# Designing a nanobody against UPF0235 protein CMH81_03230

The target was UPF0235 protein CMH81_03230 from Nitrospirales.

Target sequence: MGRPLVATSQNSTIVTVRVLPRSSHDKICGVVDGIIRLRVSAPPVDGKANARCITLLSKELGIPVSAVQIMRGERSRVKLLRIQGMSEHEIFTKLE

Starting nanobody, numbered sequentially along the chain: EVQLVESGGGLVQAGGSLRLSCVASGITIRGHVLAWYRQPPGNERDWVATILDDRLFYADSVKGRFTVSRDNAKNTLYLQMNSLEPEDTATYYCWDLDNDIWGQGTLVTVSS

Co-folded model of the target and the binder:
């Protein structure tokens, strides 16, 4: 039997996201006070906003969508997320 | 009126301990996602710890030294800070993520 193809860190990082008012396209707006600010082309409290947040973060961080999980705040503009395989510093450096 | 009020900050020598409290009024914190953040002088706020139900999450810089806890009966969030270092000097804020409400902060100064 082959060994695992990828040795991944089991570390996960909890981050907080504030979804700003809707815009015409999805974008990261930066990190302010340790909070990731972003806009998506869906209302912030909509289930479509959740999927767009996950996709946007996955793309911007260069990680699979499965590494991004909403833990709470699915119907809120403030969402608590888990990011697997990256430290807080790595995440914030990429999103600034 | 909805408020979060932090207390327990002060001046402490390196290696010491402090326990911060965040008392909520006008809302019930049971079941909420609650967090501690801190703002070192001249810097932005940094995440410290989050409590989600019985799950506890910590920034790497405080793991093993700080403990977040909650007493729902007293409507209070706590932060036990041990082995304090000068780098822990900051104003500490509690945050109720469900209501998006911050406290006004309590200053912790750790001297060498």
């Amino acid at each position: 039997m082959g060994r695992p193809l990828v040795a991944t860190s089991q570390n996960s990082t909890i981050v907080t996201v504030r979804v700003l008012p809707r815009s015409s396209h999805d974008k990261i707006c930066g990190v302010v006070d340790g909070i990731i600010r972003l806009r998506v082309s869906a209302p912030p409290v909509d289930g479509k906003a959740n999927a767009r947040c996950i996709t946007l973060l996955s793309k911007e961080l260069g990680i699979p969508v499965s590494a991004v999980q909403i833990m709470r705040g699915e119907r809120s503009r403030v969402k608590l997320l888990r990011i697997q395989g990256m430290s807080e510093h790595e995440i914030f450096t990429k999103l600034e | 009126e909805v408020q979060l009020v932090e207390s327990g900050g002060g001046l402490v020598q390196a290696g010491g301990s402090l326990r911060l409290s965040c008392v909520a009024s006008g809302i019930t914190i049971r079941g909420h996602v609650l967090a501690w953040y801190r703002q070192p002088p001249g810097n932005e706020r940094d995440w410290v710890a989050t409590i989600l139900d019985d799950r506890l999450f910590y920034a790497d810089s405080v793991k093993g030294r700080f403990t977040v806890s909650r007493d729902n009966a007293k409507n209070t969030l706590y932060l036990q800070m041990n082995s304090l270092e000068p780098e822990d000097t900051a104003t500490y804020y509690c945050w109720d993520l469900d209501n998006d409400i911050w406290g006004q902060g309590t200053l912790v100064t750790v001297s060498s």

All structures here were modelled, and the effects on binding are estimates that no experiment has tested.

## The binder's loops against the target's strands

Step 1 made V33→P + L52→V in the starting design. V33 in CDR1 rested against target R72, and L52 in CDR2 against target M71 and R72. Under these changes, predicted affinity fell sharply. No reliable bound arrangement emerged. Proline may have distorted CDR1, but its effect could not be separated from that of shortening residue 52.

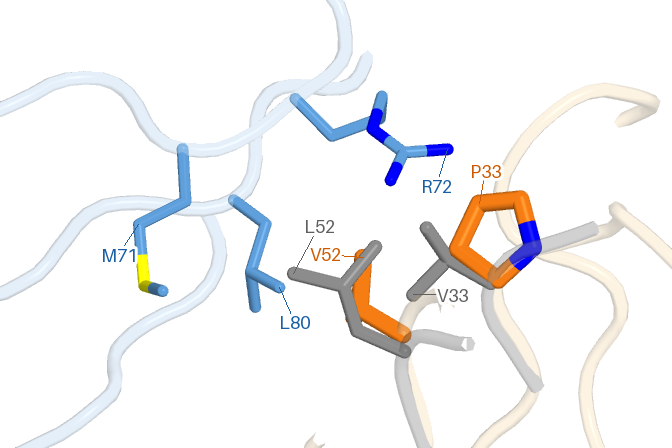
V33→P + L52→V overlaid on the earlier pose near target M71, R72 and L80, with old side chains gray, new ones orange and target residues blue. Each close-up shows one of several predicted models, with close polar atoms joined by dashes; the text goes by what most predictions agree on, which may be fewer bonds.

Step 2 tried T50→V + D100→N. T50 in CDR2 touched target L80, while D100 in CDR3 formed a salt bridge with target R18 and lay against V78. With both changes, engagement was expected to be severely impaired, and the binder's placement became uncertain. Asparagine keeps aspartate's shape without its charge, so a lost salt bridge was a plausible cause, though the loss of threonine's hydroxyl could also have mattered.

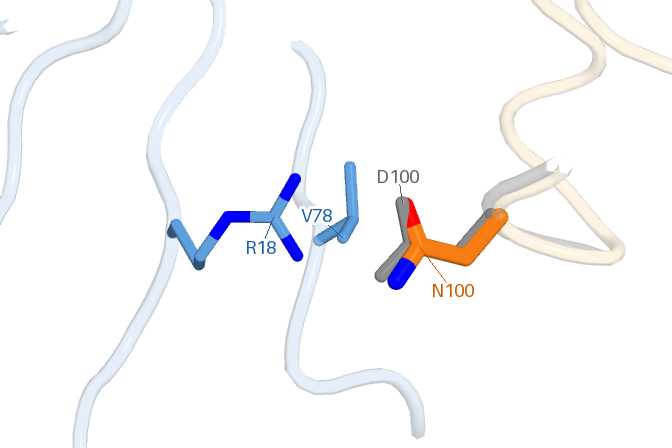
D100→N overlaid on the earlier pose, with target R18 and V78.

Step 3 introduced T50→H + L52→Q at the CDR2 residues that met target L80 and the M71–R72 stretch, respectively. The affinity prediction pointed steeply down. No convincing complex was found, perhaps because these polar side chains suited the greasy surface of target M71 and L80 poorly.

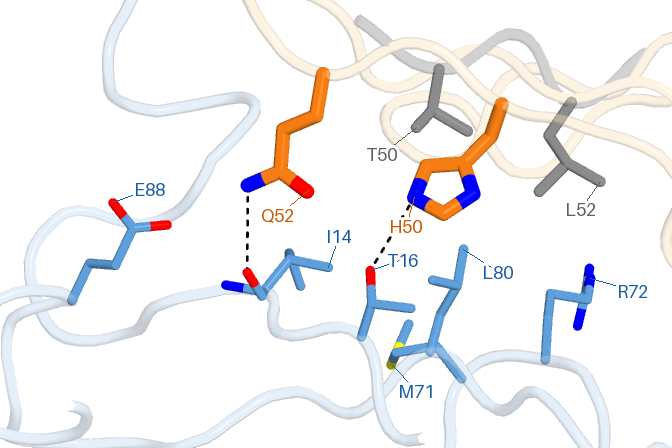
T50→H + L52→Q, with target I14, T16, M71, R72 and L80.

Step 4 made the single change F57→R in CDR2, where the phenyl ring lay on target I14 and M71. Under this change, predicted affinity dropped far below the starting design's. The binder had no dependable pose. Arginine probably failed to replace the ring's hydrophobic packing, and it would have brought positive charge near target R82.

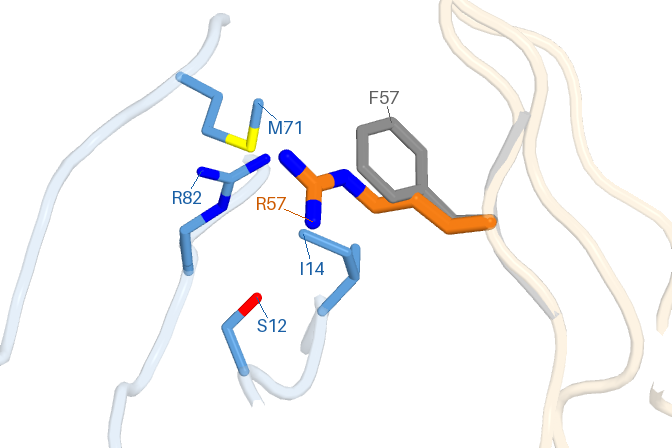
F57→R overlaid on the earlier pose, with target I14, M71 and R82.

Step 5 combined L52→S + L97→H. L52 covered target M71 and R72, and L97 in CDR3 touched target V78. A binder carrying both was expected to engage much more weakly, and its position could not be settled. Each change replaced a leucine with a polar residue, plausibly weakening nonpolar contact in both loops.

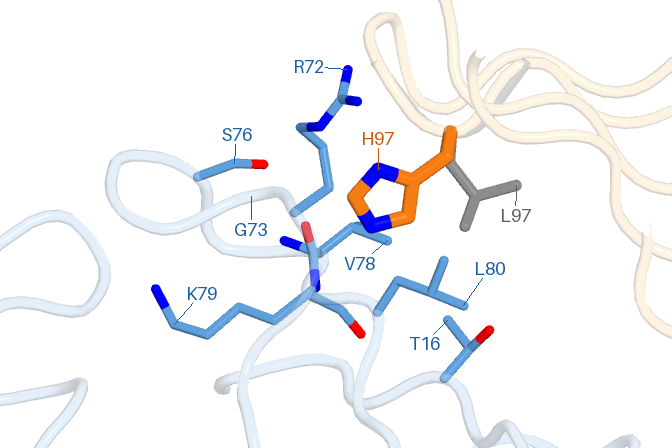
L97→H overlaid on the earlier pose, with target T16, R72, V78 and L80.

## CDR1 and CDR2 around target R72

Step 6 applied G31→Y + L52→M to the starting design. G31 in CDR1 only grazed target R72, whereas L52 leaned on both M71 and R72 of the target. The affinity prediction moved up, and this variant became the current lead. Y31 hydrogen-bonded to target R72 through its backbone, M52 stayed on target M71 only, and L97 gained contact with target L80. The new contacts apparently outweighed the loss of a salt bridge between binder D53 and target R72, although neither change was tested alone.

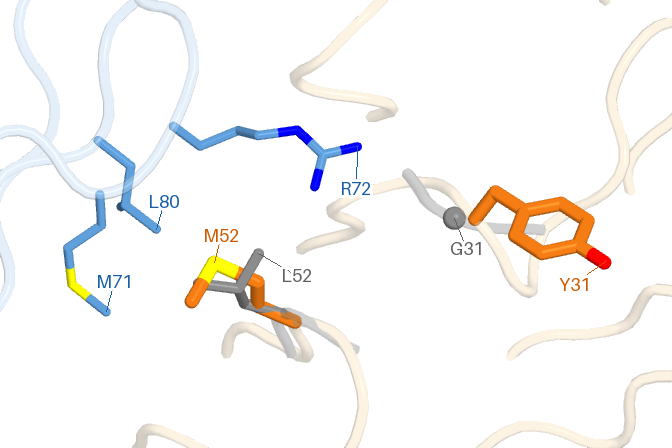
G31→Y + L52→M, with target M71, R72 and L80.

Step 7 added H32→Y + T50→H + R55→Y to the current lead. H32 in CDR1 brushed target R72, T50 brushed target L80, and R55 in CDR2 sat near the like-charged target R82. Under these changes, predicted affinity decreased greatly, and the binder shifted. Y32 found no lasting partner, H50 hydrogen-bonded to target T16 and touched I35, and Y55 lay on target I14 and L80. M52 regained target R72. In the framework, W47 reached target D33 and G34, while E44 lost its contacts with target D33. The bulkier residues may have forced a poorer overall fit despite making contacts of their own.

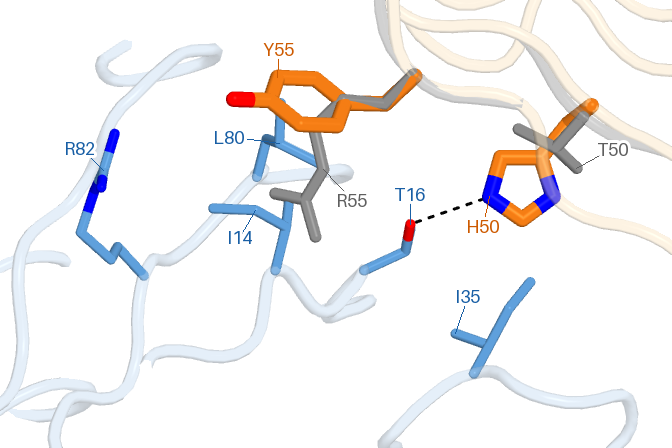
T50→H + R55→Y, with the old binder overlaid on the new pose beside target I14, T16, I35, L80 and R82.

## CDR3 over target V78 and L80

Step 8 tested W95→Q + L97→Y in CDR3. W95 spanned target T16, I35 and V78, and L97 rested on target V78 and L80. With this pair, engagement was predicted to be far poorer than the current lead's. No trustworthy pose remained. Glutamine could hardly cover the surface that tryptophan had, and tyrosine may have been too bulky for the leucine's place.

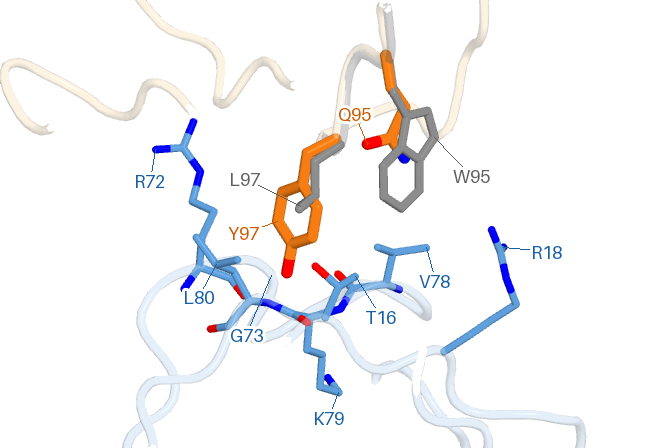
W95→Q + L97→Y overlaid on the earlier pose, with target T16, R18, V78 and L80.

Step 9 made L97→F + D98→P. Beside L97 and its contacts with target V78 and L80, binder D98 formed a salt bridge with target R72 in the current lead. The affinity estimate came out far lower, with no well-defined complex. Phenylalanine preserved hydrophobicity but altered shape, while proline removed a charge and restricted the backbone. Either could have disturbed the loop.

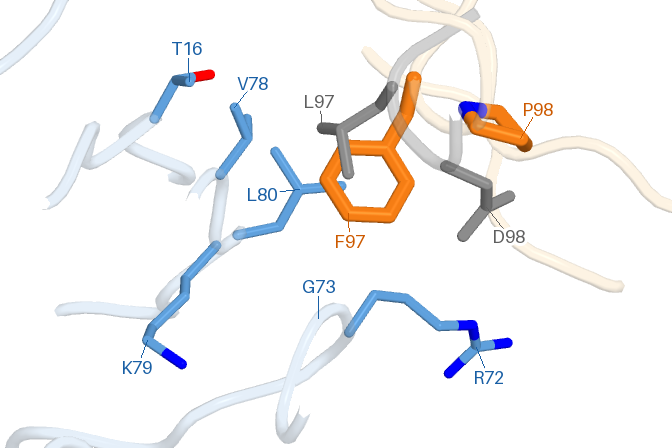
L97→F + D98→P, with target T16, R72, V78 and L80.

## CDR2 near target R82 and I14, with the neighbouring loops

Step 10 made R55→E alone, reversing the charge of the CDR2 residue that faced target R82. Under this change, predicted affinity rose, and the variant became the current lead. E55 formed a salt bridge with target R82, so the likely reason was that repulsion had become attraction. The gain came even though framework D60 now lay near the like-charged target E88.

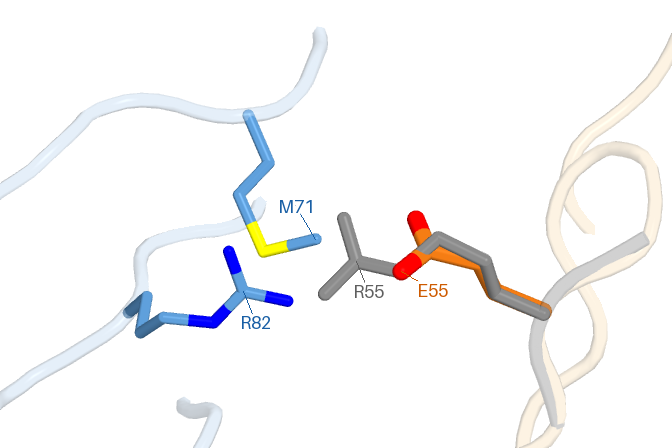
R55→E, with target M71 and R82.

Step 11 tried T50→S + F57→H + L97→D. In the current lead, T50 and F57 both touched target I14, and L97 lay on target V78 and L80. With all three changes, engagement was expected to suffer badly, and no binding mode stood out. Each reduced hydrophobic character, and aspartate would have put a charge against nonpolar side chains, but their separate costs were unknown.

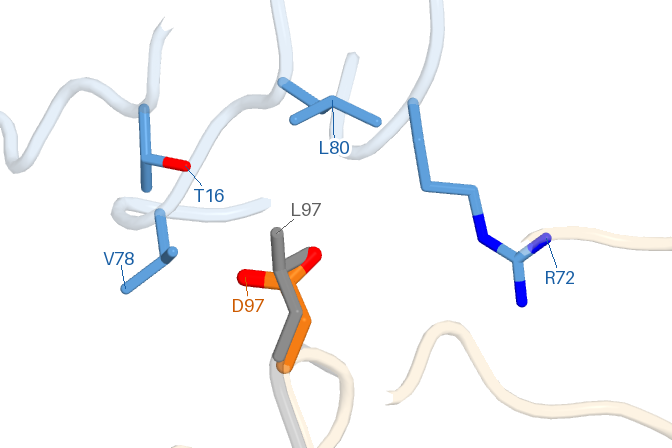
L97→D overlaid on the earlier pose, with target T16, R72, V78 and L80.

Step 12 made only V33→Y, at the CDR1 valine that rested against target R72. The affinity prediction dropped steeply. The binder could not be placed with any certainty, which suggested that a large ring did not fit where the compact valine had sat.

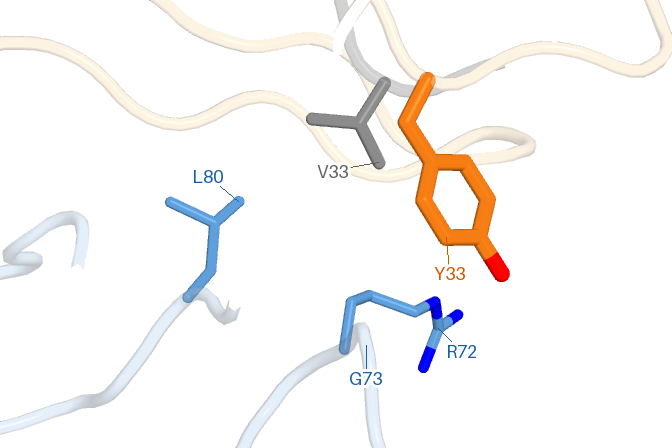
V33→Y, with target R72, G73 and L80.

Step 13 combined F57→V + L97→M + D98→G. The old residues supplied, in order, packing on target I14, packing on target V78 and L80, and a salt bridge to target R72. Under these changes, predicted affinity was greatly reduced, and the pose was unresolved. Keeping positions 57 and 97 hydrophobic was not enough, possibly because shape mattered too, or because glycine removed the charge and loosened CDR3.

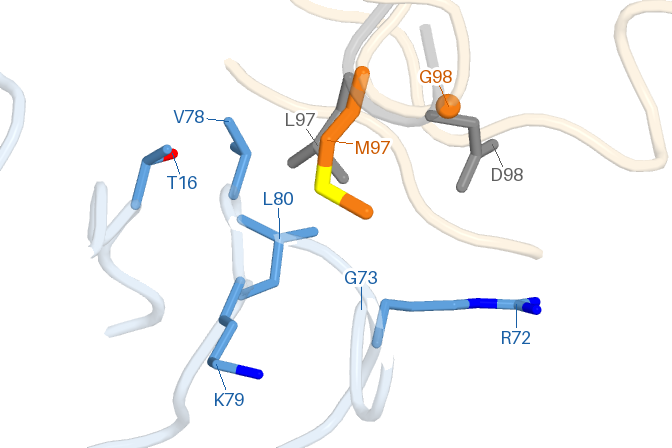
L97→M + D98→G, with target T16, R72, V78 and L80.

Step 14 introduced V33→Y + F57→V + D100→Q. V33 touched target R72, F57 touched target I14, and D100 paired with target R18 while lying against V78. A binder with this set was expected to engage far less well, and it found no credible pose. The tyrosine had been damaging enough alone in step 12, so little could be inferred about the other two changes.

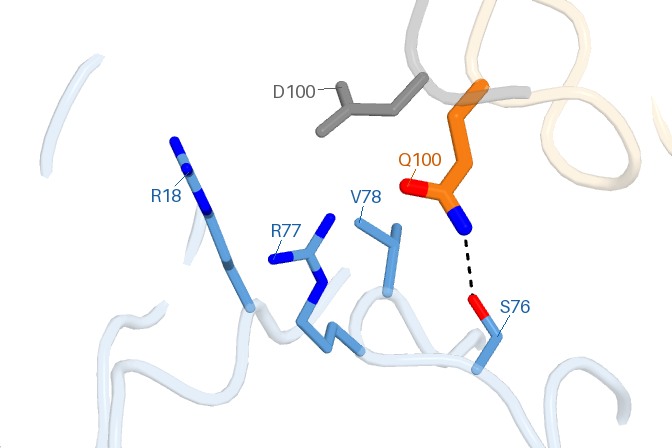
D100→Q, with target R18, S76, R77 and V78.

Step 15 made F57→S by itself, replacing the ring on target I14 with a small polar side chain. The affinity estimate fell a long way, and the complex was poorly defined. Since both arginine and serine had been costly as single changes, the large nonpolar ring itself seemed to be what mattered.

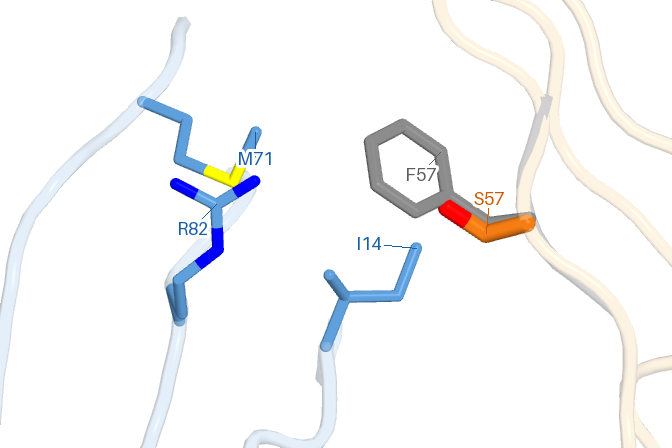
F57→S overlaid on the earlier pose, with target I14, M71 and R82.

Step 16 paired D53→W + F57→V in CDR2. D53 had no persistent target contact in the current lead, and F57 lay on target I14. Under this pair, predicted affinity declined steeply, again without a reliable pose. Valine probably covered too little of the ring's footprint, though it was never tested alone and the bulky tryptophan may have contributed.

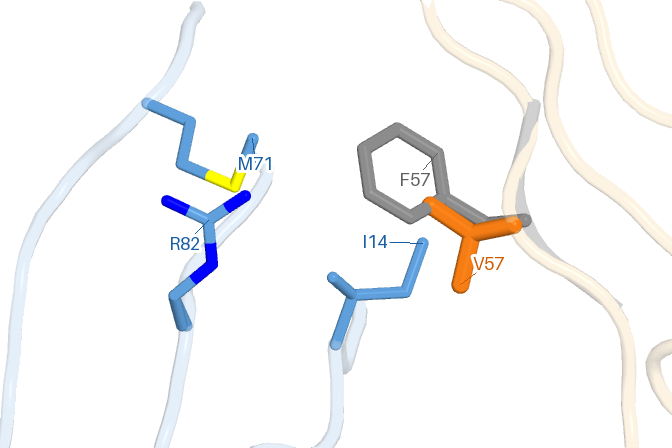
F57→V overlaid on the earlier pose, with target I14, M71 and R82.

## CDR1 and CDR2 from target R72 to the N-terminal loop

Step 17 applied Y31→D + M52→V + D54→Q. The backbone of Y31 hydrogen-bonded to target R72, M52 touched target M71, and D54 in CDR2 had no regular partner. With these changes, engagement was predicted to be enhanced, and the variant became the current lead.

D31 kept the backbone bond, which evidently did not need tyrosine. V52 touched target M71 and L80, while Q54 lay against target R3 and made a backbone-to-backbone hydrogen bond with V6. Elsewhere, V33 reached target L80, W47 reached target E88, and R45 regained a backbone bond with target G34. The broader interface may explain the gain, but no single change could be credited. Valine's acceptance at 52 also suggested that proline had been the main problem in step 1, albeit in a different background.

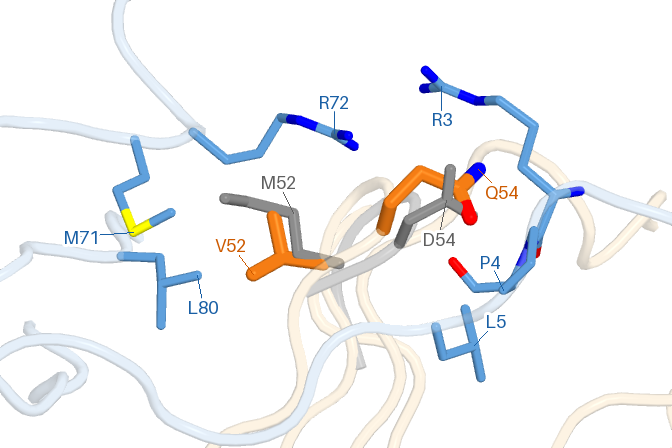
M52→V + D54→Q, with the old binder overlaid on the new pose beside target R3, L5, M71, R72 and L80.

## What the target wants from a binder

The design from step 17 was the best overall, with a confidently modelled interface and predicted binding far better than the start's. Its net changes were G31→D + L52→V + D54→Q + R55→E.

Final sequence: EVQLVESGGGLVQAGGSLRLSCVASGITIRDHVLAWYRQPPGNERDWVATIVDQELFYADSVKGRFTVSRDNAKNTLYLQMNSLEPEDTATYYCWDLDNDIWGQGTLVTVSS

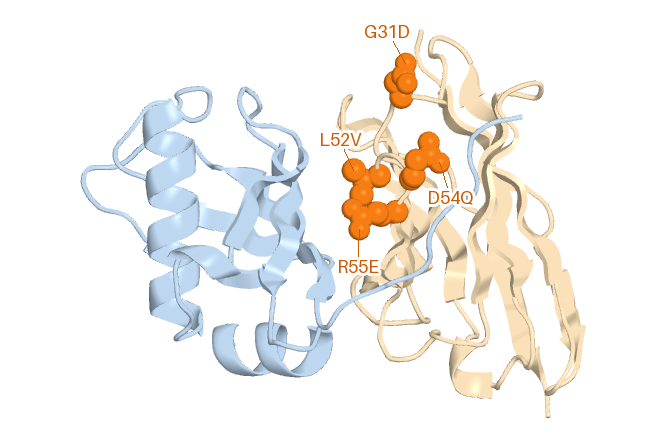
The whole final complex, with the target pale blue, the binder pale orange and side chains that differ from the start as orange spheres.

The predictions favored a hydrophobic centre with well-matched shapes. Binder F57 lay on target I14 and M71, W95 on target T16, I35 and V78, and L97 on target V78 and L80. The case for keeping F57 was strongest, since W95 and L97 were changed only in combinations. Position 33 favored compact valine, and the best-scoring choices at 52 were the nonpolar methionine and valine.

Around that centre, the predictions favored acidic side chains facing the target's arginines: E55 with R82, D53 and D98 with R72, and D100 with R18. Only E55 was isolated as a gain. Backbone hydrogen bonds extended the interface, from binder D31 to target R72, from Q54 and L56 to the target's N-terminal loop, and from framework R45 to target D33 and G34.

The predictions argued against arginine at 55, a small or charged replacement for F57, and a bulky ring at 33. More tentatively, because these changes came in groups, they also disfavored replacing T50, W95 or L97, putting a polar residue at 52, introducing proline at 33 or 98, and removing the negative charges of CDR3.